A binder for the NTP pyrophosphohydrolase MazG-like domain-containing protein from Archaeoglobi faces a chemically mixed surface. The site is largely helical, with leucines and phenylalanines lying close to glutamates and arginines, and a loop nearby. Burying nonpolar groups is generally favorable, but stripping water from a charge costs energy unless a polar partner takes its place.

The target sequence is MELKDFQKIFREKYYETDSRSGPLFLLAVLFEEVGELAEAVRKNQNVEEELADVLFMVISIANLYDVDLERKLIEKYVRGDPSPRWDLPDL

The starting design, a 68-residue minibinder that meets the site with two helices, is SPSLAALAFALKQIGEFKSLMIKVYNELSKEENPILRIGGQQAVAKGYAKVSLLEEDVQKMYEEKKNQ

Predicted complex (target, then binder):
């Protein structure tokens, strides 16, 4: 199953409801899921479930903006390299 | 284990993220639909609280590393 297939499935199931809620509300829900992921990482528990929830919210927001996630990821991270633009310390 | 510099960087990033959450919380106060306004603000607050607990753990790691 490709990323485009997930976008299609979630659009079919959730787009009408998500459109009524609006992007700011979906962003608020995404922040809650990031908090759950932070807790999962802290406790070393349920990380896979919370990662799925975060990705689900990202896909749902992408559908509101009619974004092709796979194309953007390929452009930015597979064919491009944003690493030089990040100010990262030595690890 | 992470370096002191990596821990400081993580703390800076967490702080910036929490500031963005506050901005979204404040933008939601302008939402006319009370279900969306209150529900959204509560969702942000829940995420903020749990990210704050992560930040507390990273701060403890930083202080422990600093004292080595």
């Amino acid at each position: 199953m490709e990323l485009k297939d997930f976008q299609k499935i979630f659009r079919e199931k959730y787009y009408e409801t998500d459109s009524r809620s609006g992007p700011l509300f979906l962003l608020a829900v995404l922040f809650e899921e990031v908090g759950e992921l932070a807790e999962a990482v802290r406790k070393n528990q349920n990380v896979e479930e919370e990662l799925a929830d975060v990705l689900f919210m990202v896909i749902s927001i992408a559908n509101l903006y009619d974004v092709d996630l796979e194309r953007k990821l390929i452009e930015k991270y597979v064919r491009g390299d944003p690493s030089p633009r990040w100010d990262l310390p030595d690890l | 284990s992470p370096s002191l510099a990596a821990l400081a960087f993580a703390l800076k990033q967490i702080g910036e993220f929490k500031s963005l959450m506050i901005k979204v919380y404040n933008e939601l106060s302008k939402e006319e639909n009370p279900i969306l306004r209150i529900g959204g603000q509560q969702a942000v607050a829940k995420g903020y609280a749990k990210v704050s607990l992560l930040e507390e753990d990273v701060q403890k790691m930083y202080e422990e590393k600093k004292n080595q």

All structures and binding outcomes here are predictions, with no affinity measurements behind them. Each step modifies the working design, the best sequence so far, and is judged against it.

The first step, S3W/V24Q/L54Y, is predicted to be damaging. In the starting binder, loop residue Ser3 hydrogen-bonds to the backbone of target Asp90, Val24 in helix 1 rests against target Leu27 and Phe31, and Leu54 in helix 2 meets target Ala38 and Arg42. The variant cannot be placed reliably. A polar glutamine may suit the nonpolar patch poorly, but either new aromatic could also be responsible.

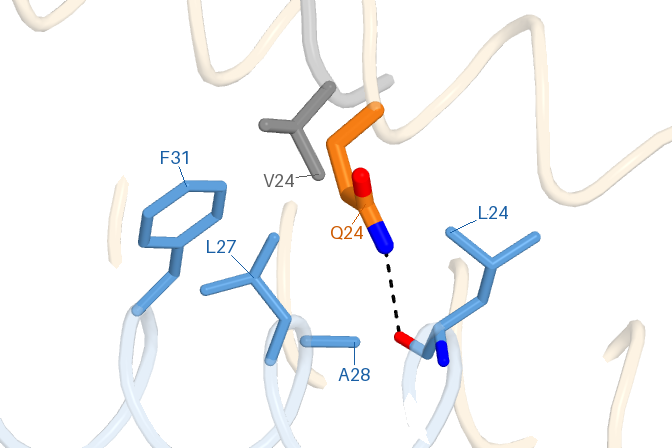
V24Q is shown near target Leu24, Leu27, Ala28 and Phe31, with the old side chain gray, the new one orange and target residues blue. The close-ups each come from a single predicted structure, whose polar contacts are dashed; only those that persist from model to model count as bonds in the text.

L28Y/L36I/D57E gives a much poorer predicted binder. Binder Leu28 originally touches target Leu24, Leu36 covers target Ser21 and Phe25, and Asp57 forms a salt bridge with target Arg42. No dependable arrangement emerges afterward. Two replacements preserve chemical class, yet altered branching or reach could matter as much as the bulk of tyrosine.

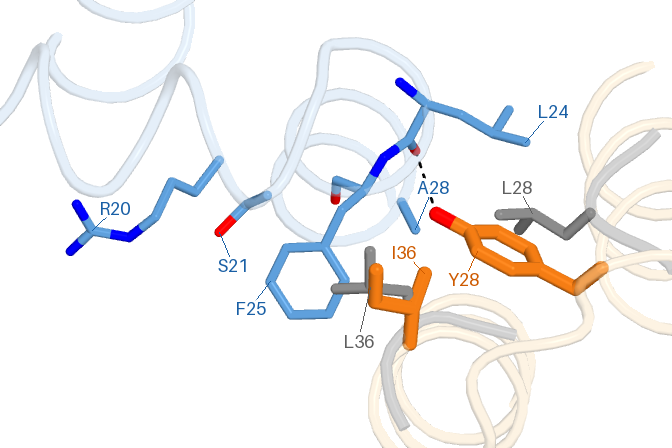
L28Y and L36I are shown with target Arg20, Ser21, Leu24, Phe25 and Ala28.

G47N/D57L is expected to reduce affinity. Gly47 in binder helix 2 grazes target Phe31, Glu32 and Gly35, where asparagine may lack room, and leucine cannot reproduce the ion pair between Asp57 and target Arg42. Both explanations are inferences, since the variant's position is uncertain.

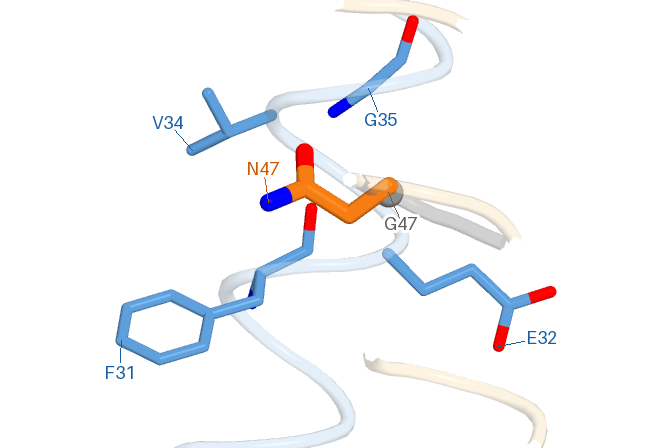
G47N is shown with target Phe31, Glu32, Val34 and Gly35.

L20M is predicted to be tolerated, without clear gain. Leu20 in binder helix 1 only brushes target Phe31, and methionine makes no persistent contact, so little seems to be lost.

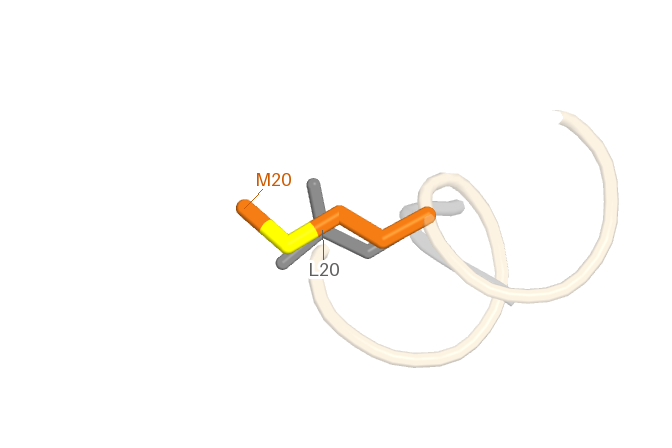
L20M is shown, with no target residue near enough to draw.

S19K is predicted to be harmless but no improvement. Neither side chain at this helix 1 position engages the target steadily, so the added charge presumably finds no partner. The starting sequence remains the working design.

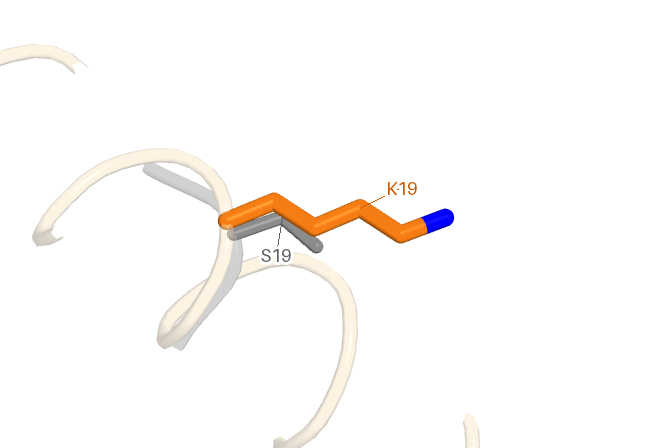
S19K is shown, with no target residue in drawing range.

E27K/L28I/A43S is expected to enhance affinity greatly, and the variant becomes the working design. In binder helix 2, Ser43 keeps alanine's contacts with target Ala28 and Glu32 and adds a hydrogen bond to Glu32. Binder positions 27 and 28 still touch target Leu24, while Leu20 now settles against target Phe31. A small hydroxyl donor beside a carboxylate plausibly explains the gain, although the charge reversal at position 27 may also suit this acidic target. The contributions are not separated.

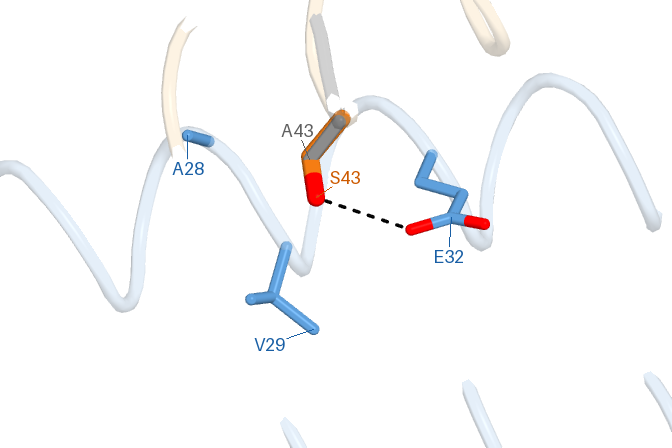
A43S is shown with target Ala28, Val29 and Glu32.

I28L/G39K/L53E is predicted to be harmful. Binder position 28 still meets target Leu24, and Lys39, like glycine, only skims target Phe25. Binder Leu53 had lain against target Arg42 and hydrogen-bonded to it through the backbone. Glu53 forms a salt bridge instead but approaches target Glu39, so repulsion may outweigh the new attraction. Binder Val24 also loses contact with target Leu27.

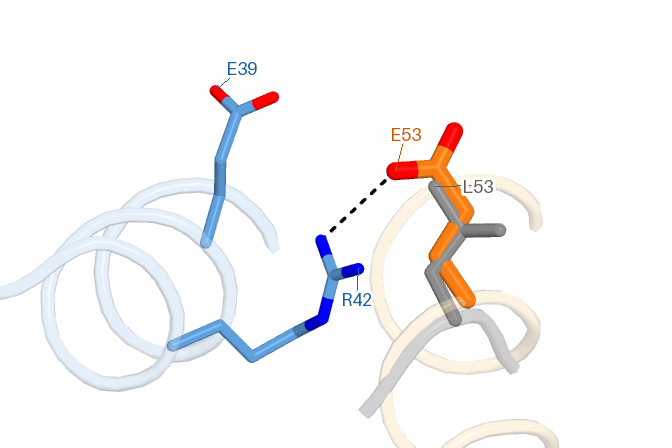
L53E is shown with target Glu39 and Arg42.

A6S/F17I/D57E yields a far poorer predicted binder, with no trustworthy placement. Beforehand, binder Ala6 lightly touches target Pro89 and Leu91, Phe17 lies against target Phe31 and Val34, and Asp57 pairs with target Arg42. Losing the aromatic ring could loosen the hydrophobic packing, but D57E has now accompanied two large losses and is also suspect.

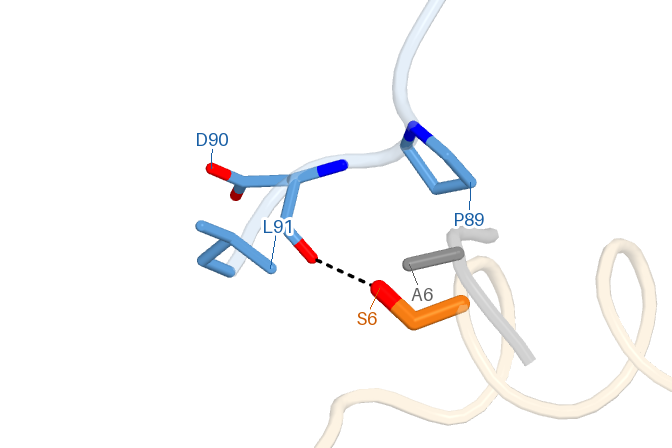
A6S is shown with target Pro89, Asp90 and Leu91.

L20M/Q42K/L53E is expected to reduce affinity. Binder Met20 gives up leucine's contact with target Phe31, and binder position 42 has no steady partner before or after. Glu53 again trades leucine's interactions for a salt bridge to target Arg42, close to target Glu39. The recurrence supports repulsion as a cause without isolating it.

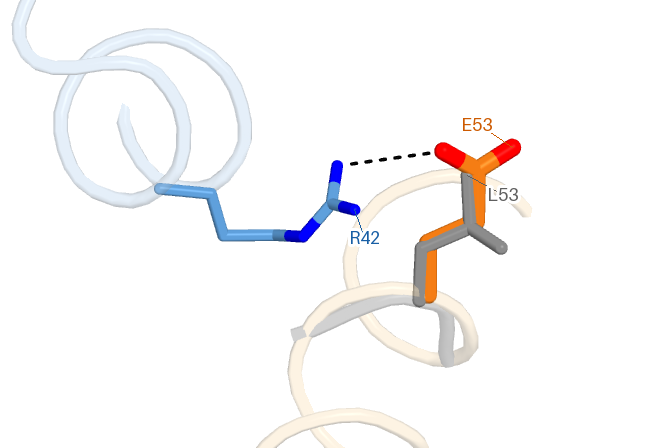
L53E is shown with target Arg42.

G39L/S43A is predicted to be strongly damaging. Binder Leu39 makes fuller contact with target Phe25 than glycine does, while Ala43 stays against target Ala28 and Glu32 but lacks the hydrogen bond. This strengthens the case for the serine hydroxyl, although the leucine may carry a cost of its own.

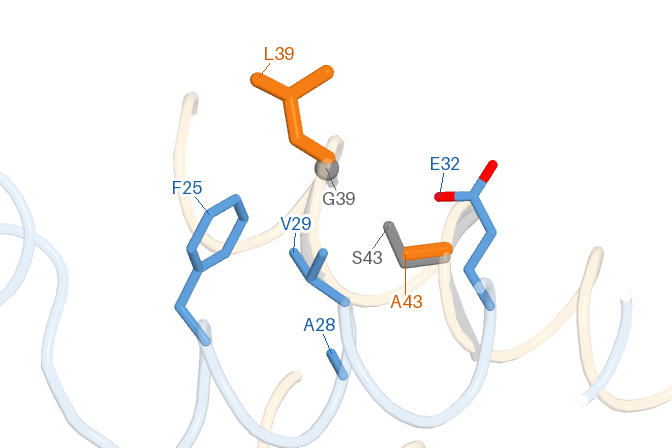
S43A and G39L are shown with target Phe25, Ala28, Val29 and Glu32.

With K50D, affinity is expected to fall sharply. Lys50 in binder helix 2 lies across target Gly35, Glu36 and Glu39, forming salt bridges with both glutamates. Aspartate retains only the Gly35 contact and brings negative charge near Glu39, apparently exchanging attraction for repulsion. A new contact between binder Ser3 and target Leu91 does not compensate.

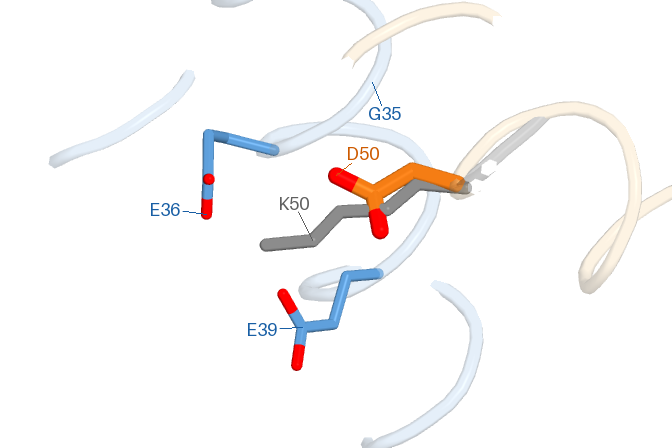
K50D is shown with target Gly35, Glu36 and Glu39.

K50F is predicted to be very harmful. Phenylalanine covers the same target residues as lysine but forms no salt bridges. Taken with K50D, this suggests that filling the space and avoiding repulsion are insufficient: the glutamates favor a positive partner.

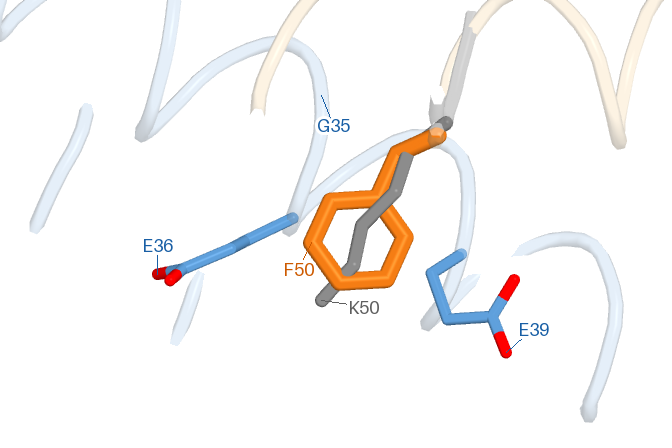
K50F is shown with target Gly35, Glu36 and Glu39.

Q13R is predicted to be advantageous and is carried forward. Neither glutamine nor arginine at this helix 1 position holds a steady target contact, so the contacts do not explain the gain. Longer-range attraction to the acidic target is one possibility, though S19K shows that added positive charge does not always help.

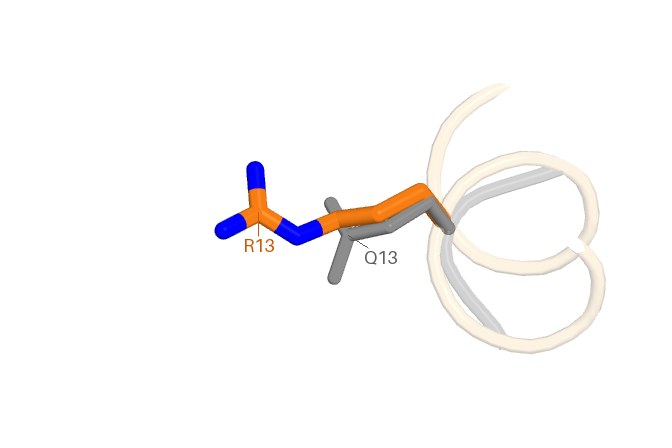
Q13R is shown, with no target residue close enough to draw.

I28L/K30N produces a better predicted binder, and both replacements enter the working design. The restored binder Leu28 touches target Leu24, as isoleucine does, and position 30, also in helix 1, has no lasting contact in either form. The contacts leave this gain unexplained, but isoleucine appears dispensable for the earlier improvement.

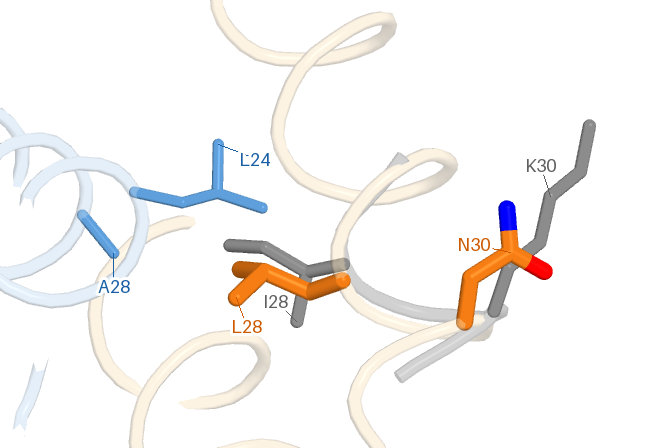
I28L and K30N are shown with target Leu24 and Ala28.

F9L/F17A/G40R is predicted to be severely damaging, and the complex becomes uncertain. In the working design, Phe9 rests on the target loop at Asp87, Leu88 and Pro89, Phe17 meets target Phe31 and Val34, and Gly40 just reaches target Phe25 and Ala28. Shrinking both aromatics probably sacrifices buried surface, while arginine may crowd the target helix.

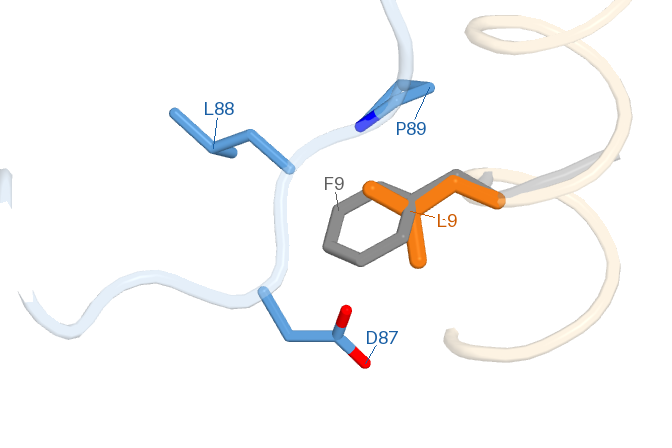
F9L is shown with target Asp87, Leu88 and Pro89, the variant being laid onto the earlier design's pose.

K50R/V51L/D57P is expected to reduce affinity substantially. Binder Arg50 keeps the salt bridge to target Glu36 but not to Glu39. Leu51 grazes only target Ala38, whereas valine also brushes Val34 and Gly35. Pro57 loses the pairing with target Arg42 and, lacking an amide hydrogen, may distort helix 2. Also lost are the Leu53 backbone hydrogen bond and the contacts of binder Phe9 and Leu20 with target Asp87 and Phe31, respectively.

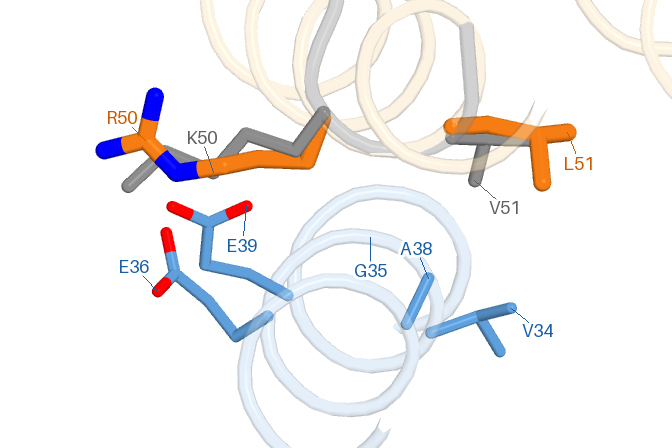
K50R and V51L are shown with target Val34, Gly35, Glu36, Ala38 and Glu39.

L36Y/V51I/L53W is a much poorer predicted binder. Binder Tyr36 adds target Arg20 to leucine's contacts, Ile51 presses on target Gly35, and Asp57 gains packing against target Arg42. However, Trp53 merely skims target Glu39 and Arg42, without leucine's backbone hydrogen bond, and binder Val24 loses target Leu27. The new contacts seem to be worth less than those given up.

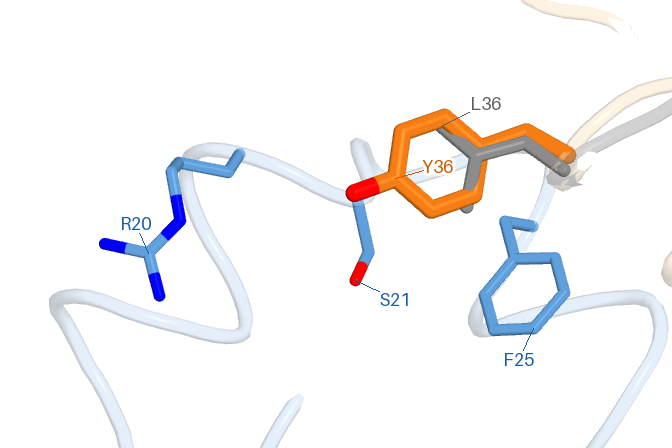
L36Y is shown with target Arg20, Ser21 and Phe25.

The best design overall therefore carries Q13R/E27K/K30N/A43S. It is a far better predicted binder than the start, with a confidently modelled interface, and its sequence is SPSLAALAFALKRIGEFKSLMIKVYNKLSNEENPILRIGGQQSVAKGYAKVSLLEEDVQKMYEEKKNQ

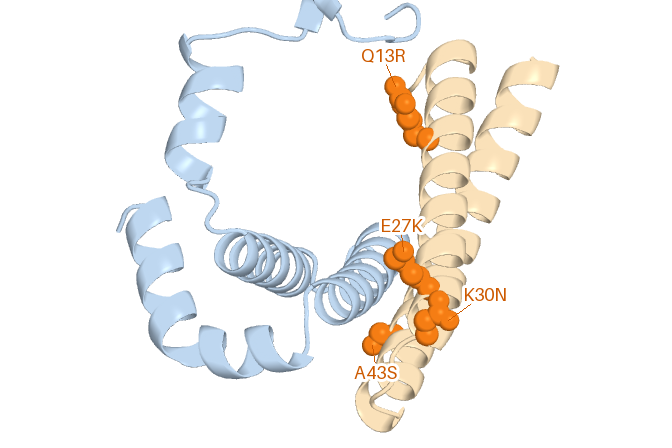
The final complex is shown with the target pale blue, the binder pale orange and side chains that differ from the start as orange spheres.

For this target, the predictions favor hydrophobic side chains facing the nonpolar patches: binder Phe9 on the target loop, Phe17, Leu20, Met21 and Val24 around target Phe31, and Leu28 and Leu36 against target Leu24 and Phe25. Along helix 2 they favor matched polar partners, with a small hydrogen-bond donor at 43 and lysine at 46 for target Glu32, and lysine at 50, the best-isolated preference, for target Glu36 and Glu39. Target Arg42 is best served by leucines at 53 and 54 and aspartate at 57. The predictions disfavor removing the charge of Lys50. On the less direct evidence of combined replacements, they also disfavor shrinking the interface phenylalanines, enlarging binder Gly39, Gly40 or Gly47, putting an acid or a bulky ring at 53, and replacing Asp57.